# Redesigning a nanobody against Rof

The target is Rof, a transcriptional antiterminator from Gammaproteobacteria.

Target sequence: MTDRPDNDDYRPISCERYAELELHIMHARRLRVAWRTPQGQHIDTLIPEDLHTRDGAEYLVARNRLGEAFIIRLDQLQRFRPL

Starting nanobody, numbered sequentially rather than by an antibody scheme: QVQLVESGGGLVQAGGSLRLSCAVSGRISSGNALGWFRQAPGKEREFVATIVQMLGLTLYADSVKGRFTISRDTAKNMVFLQMNSLKIEDTALYYCAVLNVSPGTFTVSASRAGYWGQGTQVTVSS

Structure prediction before any mutation:
Amino acid sequence: MTDRPDNDDYRPISCERYAELELHIMHARRLRVAWRTPQGQHIDTLIPEDLHTRDGAEYLVARNRLGEAFIIRLDQLQRFRPL
Amino acid sequence: QVQLVESGGGLVQAGGSLRLSCAVSGRISSGNALGWFRQAPGKEREFVATIVQMLGLTLYADSVKGRFTISRDTAKNMVFLQMNSLKIEDTALYYCAVLNVSPGTFTVSASRAGYWGQGTQVTVSS
Repeated sequence: MTDRPDNDDYRPISCERYAELELHIMHARRLRVAWRTPQGQHIDTLIPEDLHTRDGAEYLVARNRLGEAFIIRLDQLQRFRPL
Repeated sequence: QVQLVESGGGLVQAGGSLRLSCAVSGRISSGNALGWFRQAPGKEREFVATIVQMLGLTLYADSVKGRFTISRDTAKNMVFLQMNSLKIEDTALYYCAVLNVSPGTFTVSASRAGYWGQGTQVTVSS
């Protein structure tokens, strides 16, 4: 049994959206982020910290104001906007 | 069923080091993350460190970056927290946890813990 994710269904986001995230990370901008998982809709205010690539998929590493970490596969992001 | 048993806590002078251990019994899915949380008296339980094996990531709370290191011995089914340069504010009850995650998204928060240990006390004196 392998420890790596099966990312065959991953679809990259647009280059424009990726570049927006890079700028927000660089400026440590607080974002209102909505994302969807099989468990439903999630919304929080996050400070984006990094973009991470593993096994053919891309992830946003971010934190809320309580210091809780979120690692979100980019194709699960619905919307994000700076506050 | 999964059980977590922490050990290695104790009393230590500021600037000192401790190594916490967490023995994990039972089976946990490869999609789970393992982590450490802590709770000081009168405060909410807060995130300290996590290891997300399937992503090759370790994450730390800002307050412990550079001082604490999380690691895992998969063969022994153990998780460790090496704590260096300890400060009085690191005094807390430290918990090991198994975090339930969604496919493609990992949330590292106390609300996502499926299993907790009973905790090991770390007390840092001046």

Every structure and effect described here is a model's prediction, and none has been checked by experiment.

## CDR1 and CDR2

What does S30→T do in the nanobody's CDR1? It makes no real difference in silico. Serine only grazes Rof's D3, while threonine, with its extra methyl group, rests against it. Elsewhere, binder T105 loses a hydrogen bond to Rof's Q76, and binder D62 moves away from the similarly charged E49 of the target. These shifts may cancel, and S30 stays.

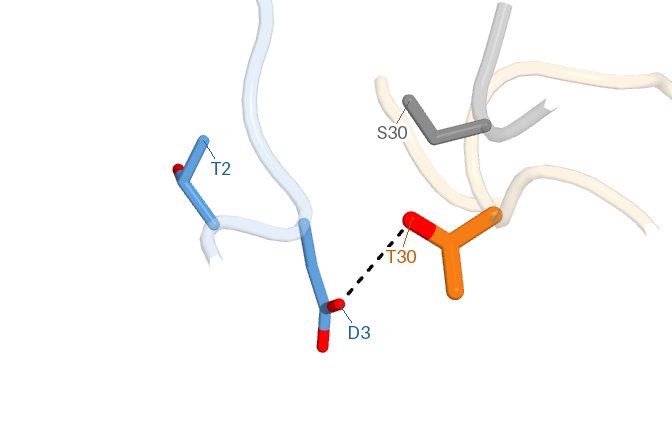
S30→T beside Rof's T2 and D3, with the old side chain in gray, the new one in orange and target residues in blue. Throughout, dashed lines are the polar contacts of just the one model drawn; a bond that most other predictions lack is treated as absent in the text.

How does Q53→V + G56→P fare in CDR2? The pair is strongly disfavored by the calculation. Q53 has no steady partner on Rof and G56 just brushes the target's R54, yet the mutant cannot be placed reliably. Swapping flexible glycine for rigid proline could distort the loop, though either change may be responsible.

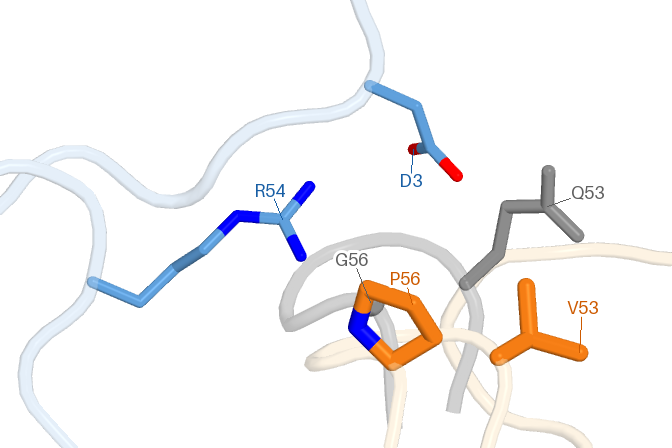
Q53→V + G56→P, shown with Rof's D3 and R54.

What about S30→Q + L55→F, one change in each loop? This mutant underperforms badly in silico. S30 is marginal to the interface, but L55 lies against Rof's Y59 and I71 while its backbone hydrogen-bonds to the target's H52 and R54. No convincing complex emerges after the swap. A ring may fit poorly in leucine's place, although the pair cannot establish that.

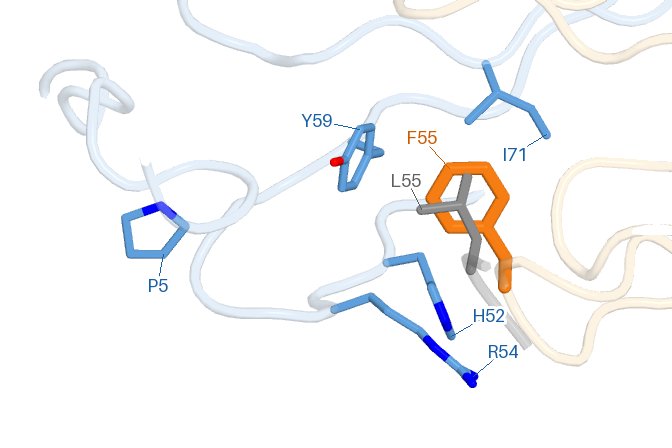
L55→F among Rof's P5, H52, R54, Y59 and I71.

And L59→Q, just past CDR2's tip? It is predicted to diminish binding sharply. The leucine covers Rof's V61 and I71, both greasy strand residues, and with glutamine the model finds no dependable binding mode. A polar amide is probably a poor partner for a surface that offers it no side-chain hydrogen bonds. The starting sequence remains the best design so far.

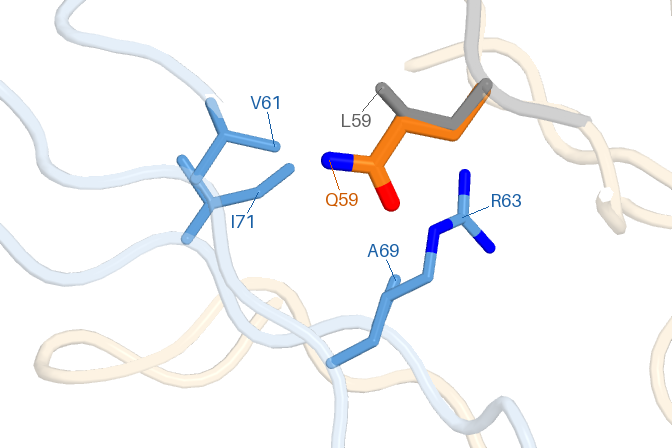
L59→Q laid onto the earlier design's pose, with Rof's V61, R63, A69 and I71.

## CDR3 along Rof's strand

What happens with F106→R + R112→H in CDR3? The calculation heavily disfavors it. F106 pairs its backbone with Rof's I71 and lays its ring against that residue, whereas R112 makes no lasting target contact. The mutant's position on Rof becomes uncertain. Putting a charge on a hydrophobic patch is the likelier problem, but the changes are not separated.

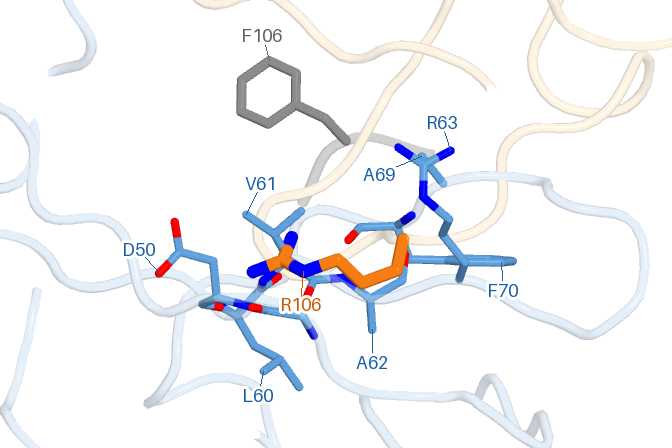
F106→R laid onto the earlier design's pose, with nearby Rof residues including E49, V61, A69 and F70.

How does F106→W compare? It outperforms the starting design in silico by a wide margin. Tryptophan keeps both the backbone pairing and the side-chain contact with Rof's I71, and it also reaches the target's Y59. The larger ring system plausibly covers hydrophobic surface that phenylalanine leaves open. Binder S30 gains a hydrogen bond to the backbone of Rof's D3 as well. This mutant becomes the best design so far.

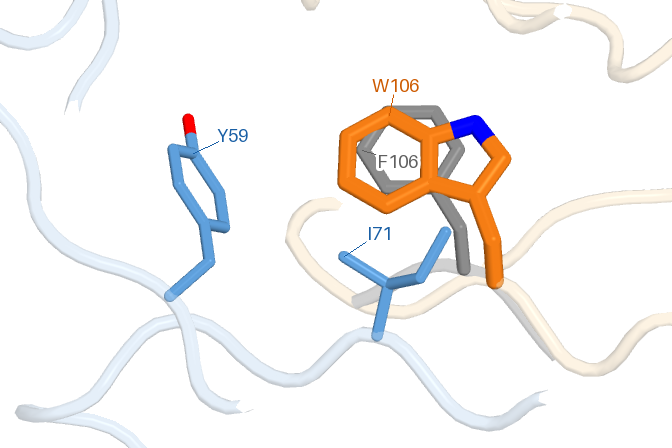
F106→W next to Rof's Y59 and I71.

## Where CDR2 and CDR3 flank the strand

With W106 in place, what does Q53→R do in CDR2? Predicted binding is essentially unchanged. The glutamine now skims Rof's R54, and arginine instead forms a salt bridge with the target's D3. That aspartate sits in a loop near the N terminus, where water and mobility may leave a charge pair worth little. The change is not kept.

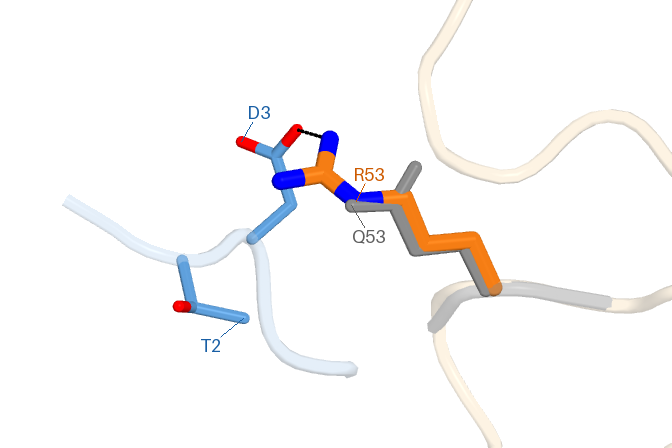
Q53→R with Rof's T2 and D3.

What comes of L59→V in CDR2 + P103→I in CDR3? The mutant falls far behind in silico. L59 covers Rof's V61 and I71, while P103 sits against the target's P38 and hydrogen-bonds to Q76 through its backbone. With both replaced, no trustworthy complex is found. Valine may be too short, the loop may need proline's rigidity, or both.

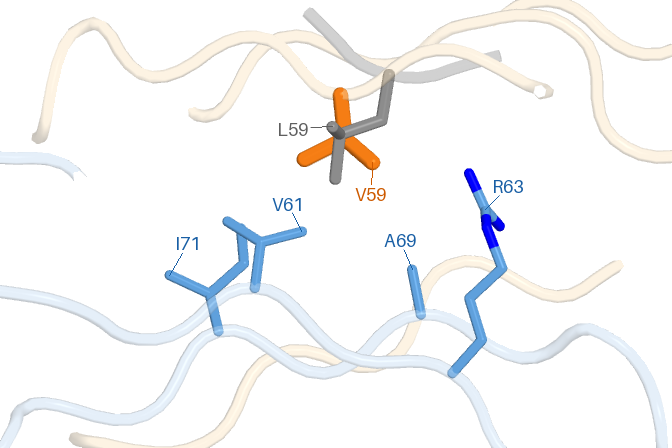
L59→V with Rof's V61, R63, A69 and I71.

How about G56→S in CDR2 + T107→G in CDR3? A large loss of binding is predicted. Serine gains a hydrogen bond and closer contact with Rof's R54. Glycine, however, gives up threonine's contact with the target's F70 and only grazes E68 and A69. Binder S102 and P103 also slip off Rof's T37 and P38, and S30 loses its bond to D3. Removing a side chain that favors an extended backbone may loosen CDR3, though the serine could contribute too.

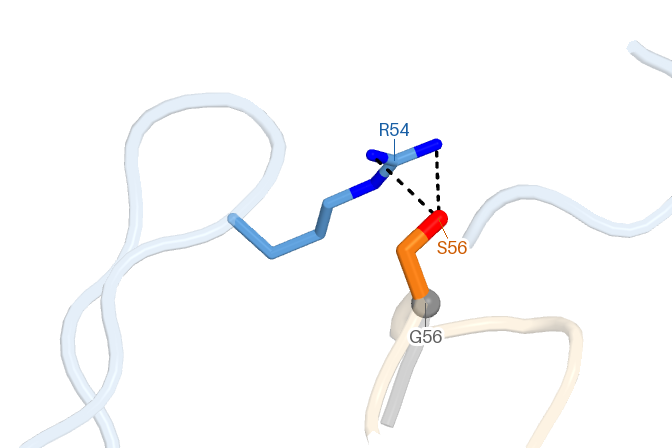
G56→S beside Rof's R54.

What does T107→I do on its own? It is strongly favored by the calculation. Both residues lean on Rof's F70, but isoleucine keeps threonine's strand-friendly branching while replacing the hydroxyl with hydrocarbon, probably a better match for an aromatic ring. Nearby, binder T105 gains a hydrogen bond to Rof's W35, and S109 trades a packing contact with the target's E68 for a hydrogen bond. The best design so far now carries W106 and I107.

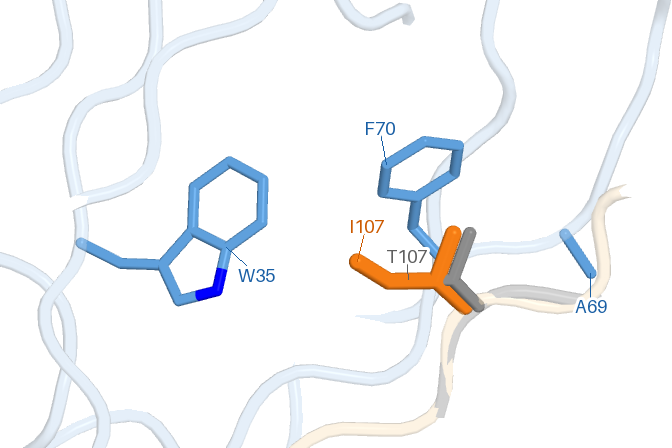
T107→I with Rof's W35, A69 and F70.

## CDR2 around Rof's H52, R54 and I71

How does V52→Y fare in CDR2? It is predicted to diminish binding greatly. Valine makes only glancing contact with Rof's I71, and the tyrosine mutant yields no reliable docked structure. A light contact need not mean spare room: the ring may crowd the target or the binder's own loops.

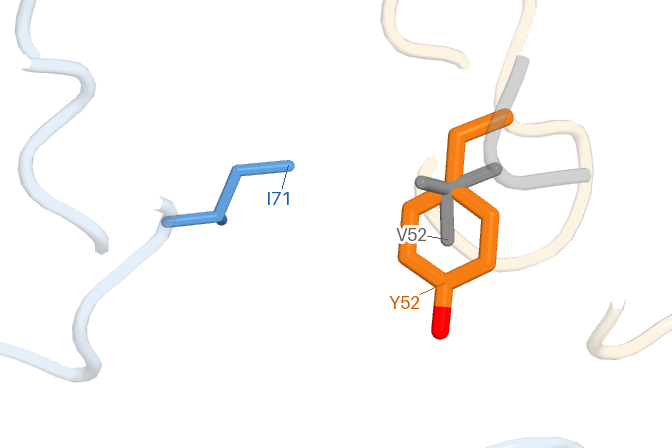
V52→Y near Rof's I71.

What is the effect of G56→R? The calculation is about indifferent, so glycine stays. Where glycine just brushes Rof's H52 and R54, arginine lies along R54, bringing two positive charges together. Added contact and repulsion may offset each other. Since this position can take a side chain, T107→G looks the likelier culprit in the earlier G56→S mutant, although serine is never tested alone.

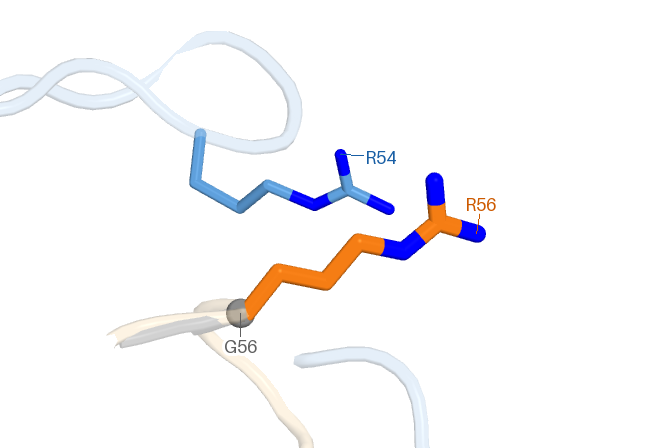
G56→R alongside Rof's R54.

And L57→Y, one residue along? It underperforms severely in silico. Leucine contacts Rof's H52 and I71. Tyrosine keeps H52, reaches V61 and hydrogen-bonds to the target's D50, but it leaves I71. Binder L59 loses Rof's V61, L55 loses R54, and framework residue F47 loses E68. The new hydrogen bond apparently cannot pay for the disturbed packing.

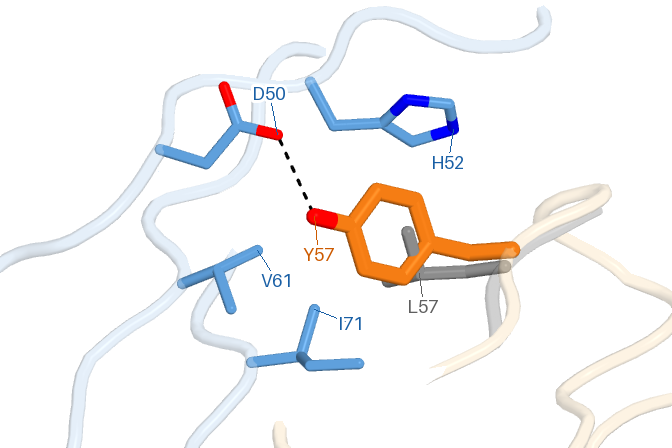
L57→Y among Rof's D50, H52, V61 and I71.

## CDR3 near Rof's P38, W35 and E68

What does P103→L do in CDR3? It is disfavored by the calculation. The backbone hydrogen bond to Rof's Q76 survives, but proline's contact with the target's P38 disappears. New packing of binder T105 against Rof's W35 and S109 against E68 does not make up for it. Proline probably supplies both a compact fit and a fixed backbone turn.

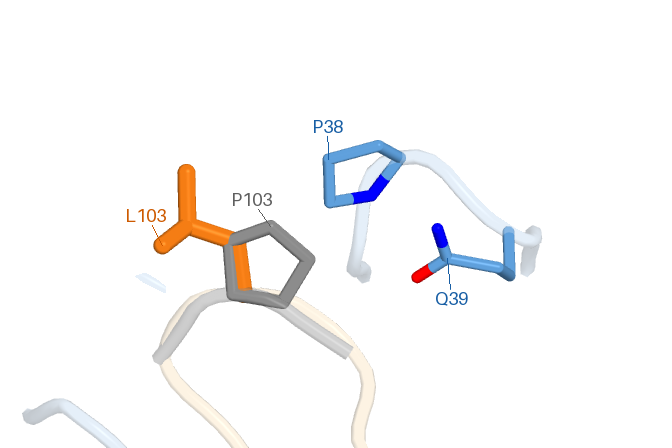
P103→L with Rof's P38 and Q39.

How does T105→V + S109→A fare in the same loop? The pair is predicted to boost binding. T105 hydrogen-bonds to Rof's W35 and Q76 and touches T37. Valine, nearly the same shape, gives up those bonds and nestles against the target's W35, T37 and I72. Alanine likewise exchanges serine's hydrogen bond to Rof's E68 for simple packing. Nonpolar contact may be worth more here than bonds that water can also supply, though neither change can be credited alone. Both join the best design so far.

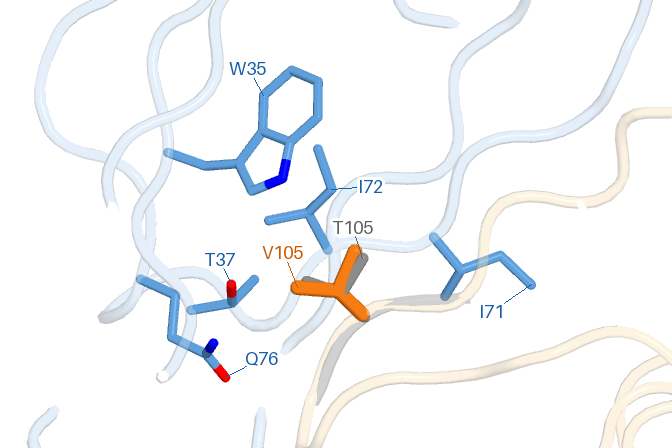
T105→V among Rof's W35, T37, I71, I72 and Q76.

What about A110→P, further along CDR3? It performs about the same in silico. Alanine's backbone hydrogen-bonds to Rof's E68, while proline, which has no amide hydrogen to donate, hardly meets that residue. The contacts do not explain why this costs so little. A110 is retained.

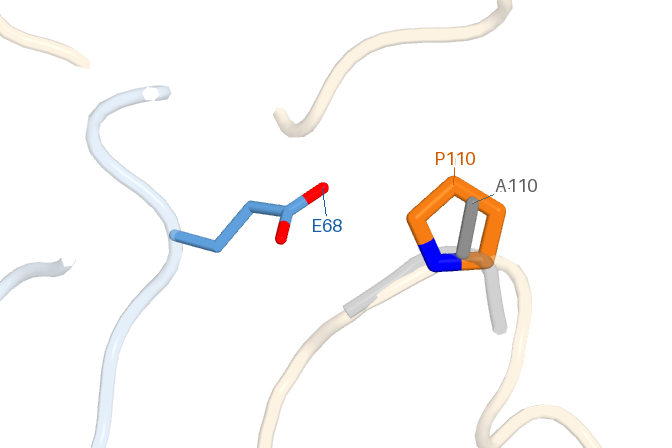
A110→P beside Rof's E68.

## Side chains around Rof's I71 and I72

What happens with L57→N in CDR2? The calculation strongly disfavors it. In place of leucine's contacts with Rof's H52 and I71, the model offers no credible arrangement of the two proteins. Asparagine is close to leucine in shape but polar. Together with the tyrosine result, this suggests a site that needs both nonpolar character and moderate size.

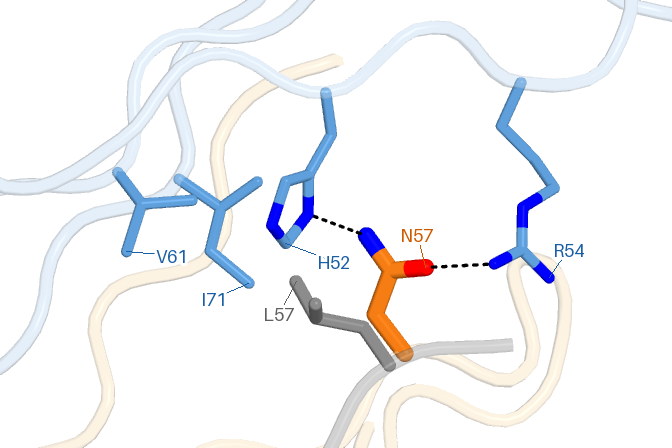
L57→N with Rof's H52, R54, V61 and I71.

How does V105→Y do in CDR3? It underperforms the best design so far in silico. Tyrosine keeps valine's contacts with Rof's W35, T37 and I72 and adds H42. However, binder S102 loses both its contact with the target's T37 and its hydrogen bond to Q39, and P103 comes off Rof's P38. The bulky ring seems to push the neighboring stretch of loop away.

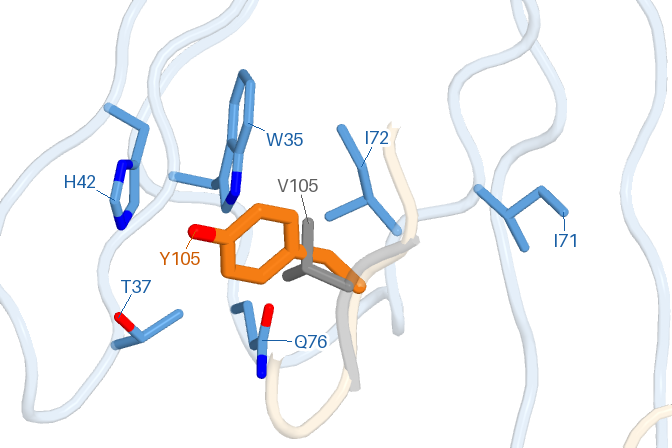
V105→Y among Rof's W35, T37, H42, I71, I72 and Q76.

What does L55→Y do in CDR2? Predicted binding drops steeply. Leucine fits against Rof's R54, Y59 and I71, with a backbone hydrogen bond to H52. Tyrosine abandons that packing for the target's P5, and its backbone bonds to R54 instead. Binder F47 and A110 both lose hold of Rof's E68. As the earlier phenylalanine mutant hinted, an aromatic ring appears not to fit here.

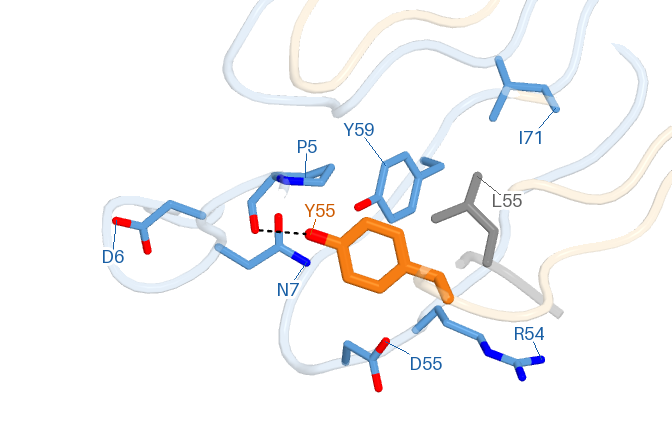
L55→Y with nearby Rof residues including P5, R54, Y59 and I71.

## What Rof wants from a binder

The best design overall carries T105→V + F106→W + T107→I + S109→A, all in CDR3. It far outperforms the starting nanobody in silico, and its interface is modelled with confidence.

Final sequence: QVQLVESGGGLVQAGGSLRLSCAVSGRISSGNALGWFRQAPGKEREFVATIVQMLGLTLYADSVKGRFTISRDTAKNMVFLQMNSLKIEDTALYYCAVLNVSPGVWIVAASRAGYWGQGTQVTVSS

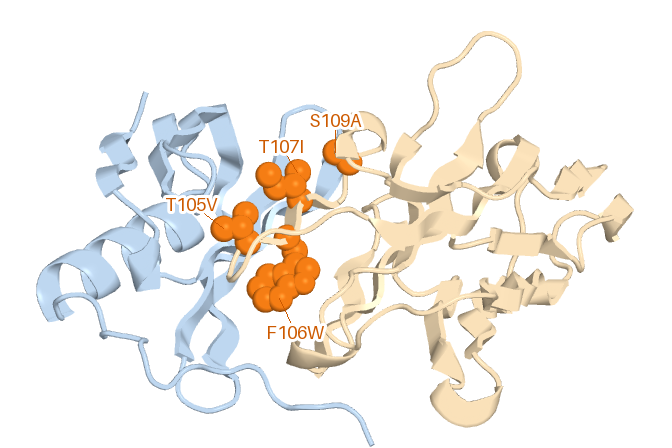
The final complex, with Rof in pale blue, the nanobody in pale orange and the side chains that differ from the start as orange spheres.

The predictions favor a CDR3 that runs along Rof's strand, with binder G104, W106 and V108 pairing backbone to backbone with the target's R73, I71 and A69. On that frame they favor a large aromatic at binder position 106 for Rof's Y59 and I71, a branched hydrophobic residue at 107 for F70, and proline at 103 against P38. Small nonpolar residues at 105 and 109 are favored as a pair, the first facing Rof's W35, T37 and I72 and the second E68.

In CDR2, the predictions favor keeping leucines at 55, 57 and 59, which converge on Rof's I71 and between them cover H52, R54, Y59 and V61.

They disfavor aromatic rings at binder positions 52, 55, 57 and 105, and polar amides at 57 and 59. Extra contacts from positions 30, 53 and 56, even a salt bridge, bring no predicted gain. Against this target, the calculation rewards hydrophobic side chains sized to fit without displacing their neighbors.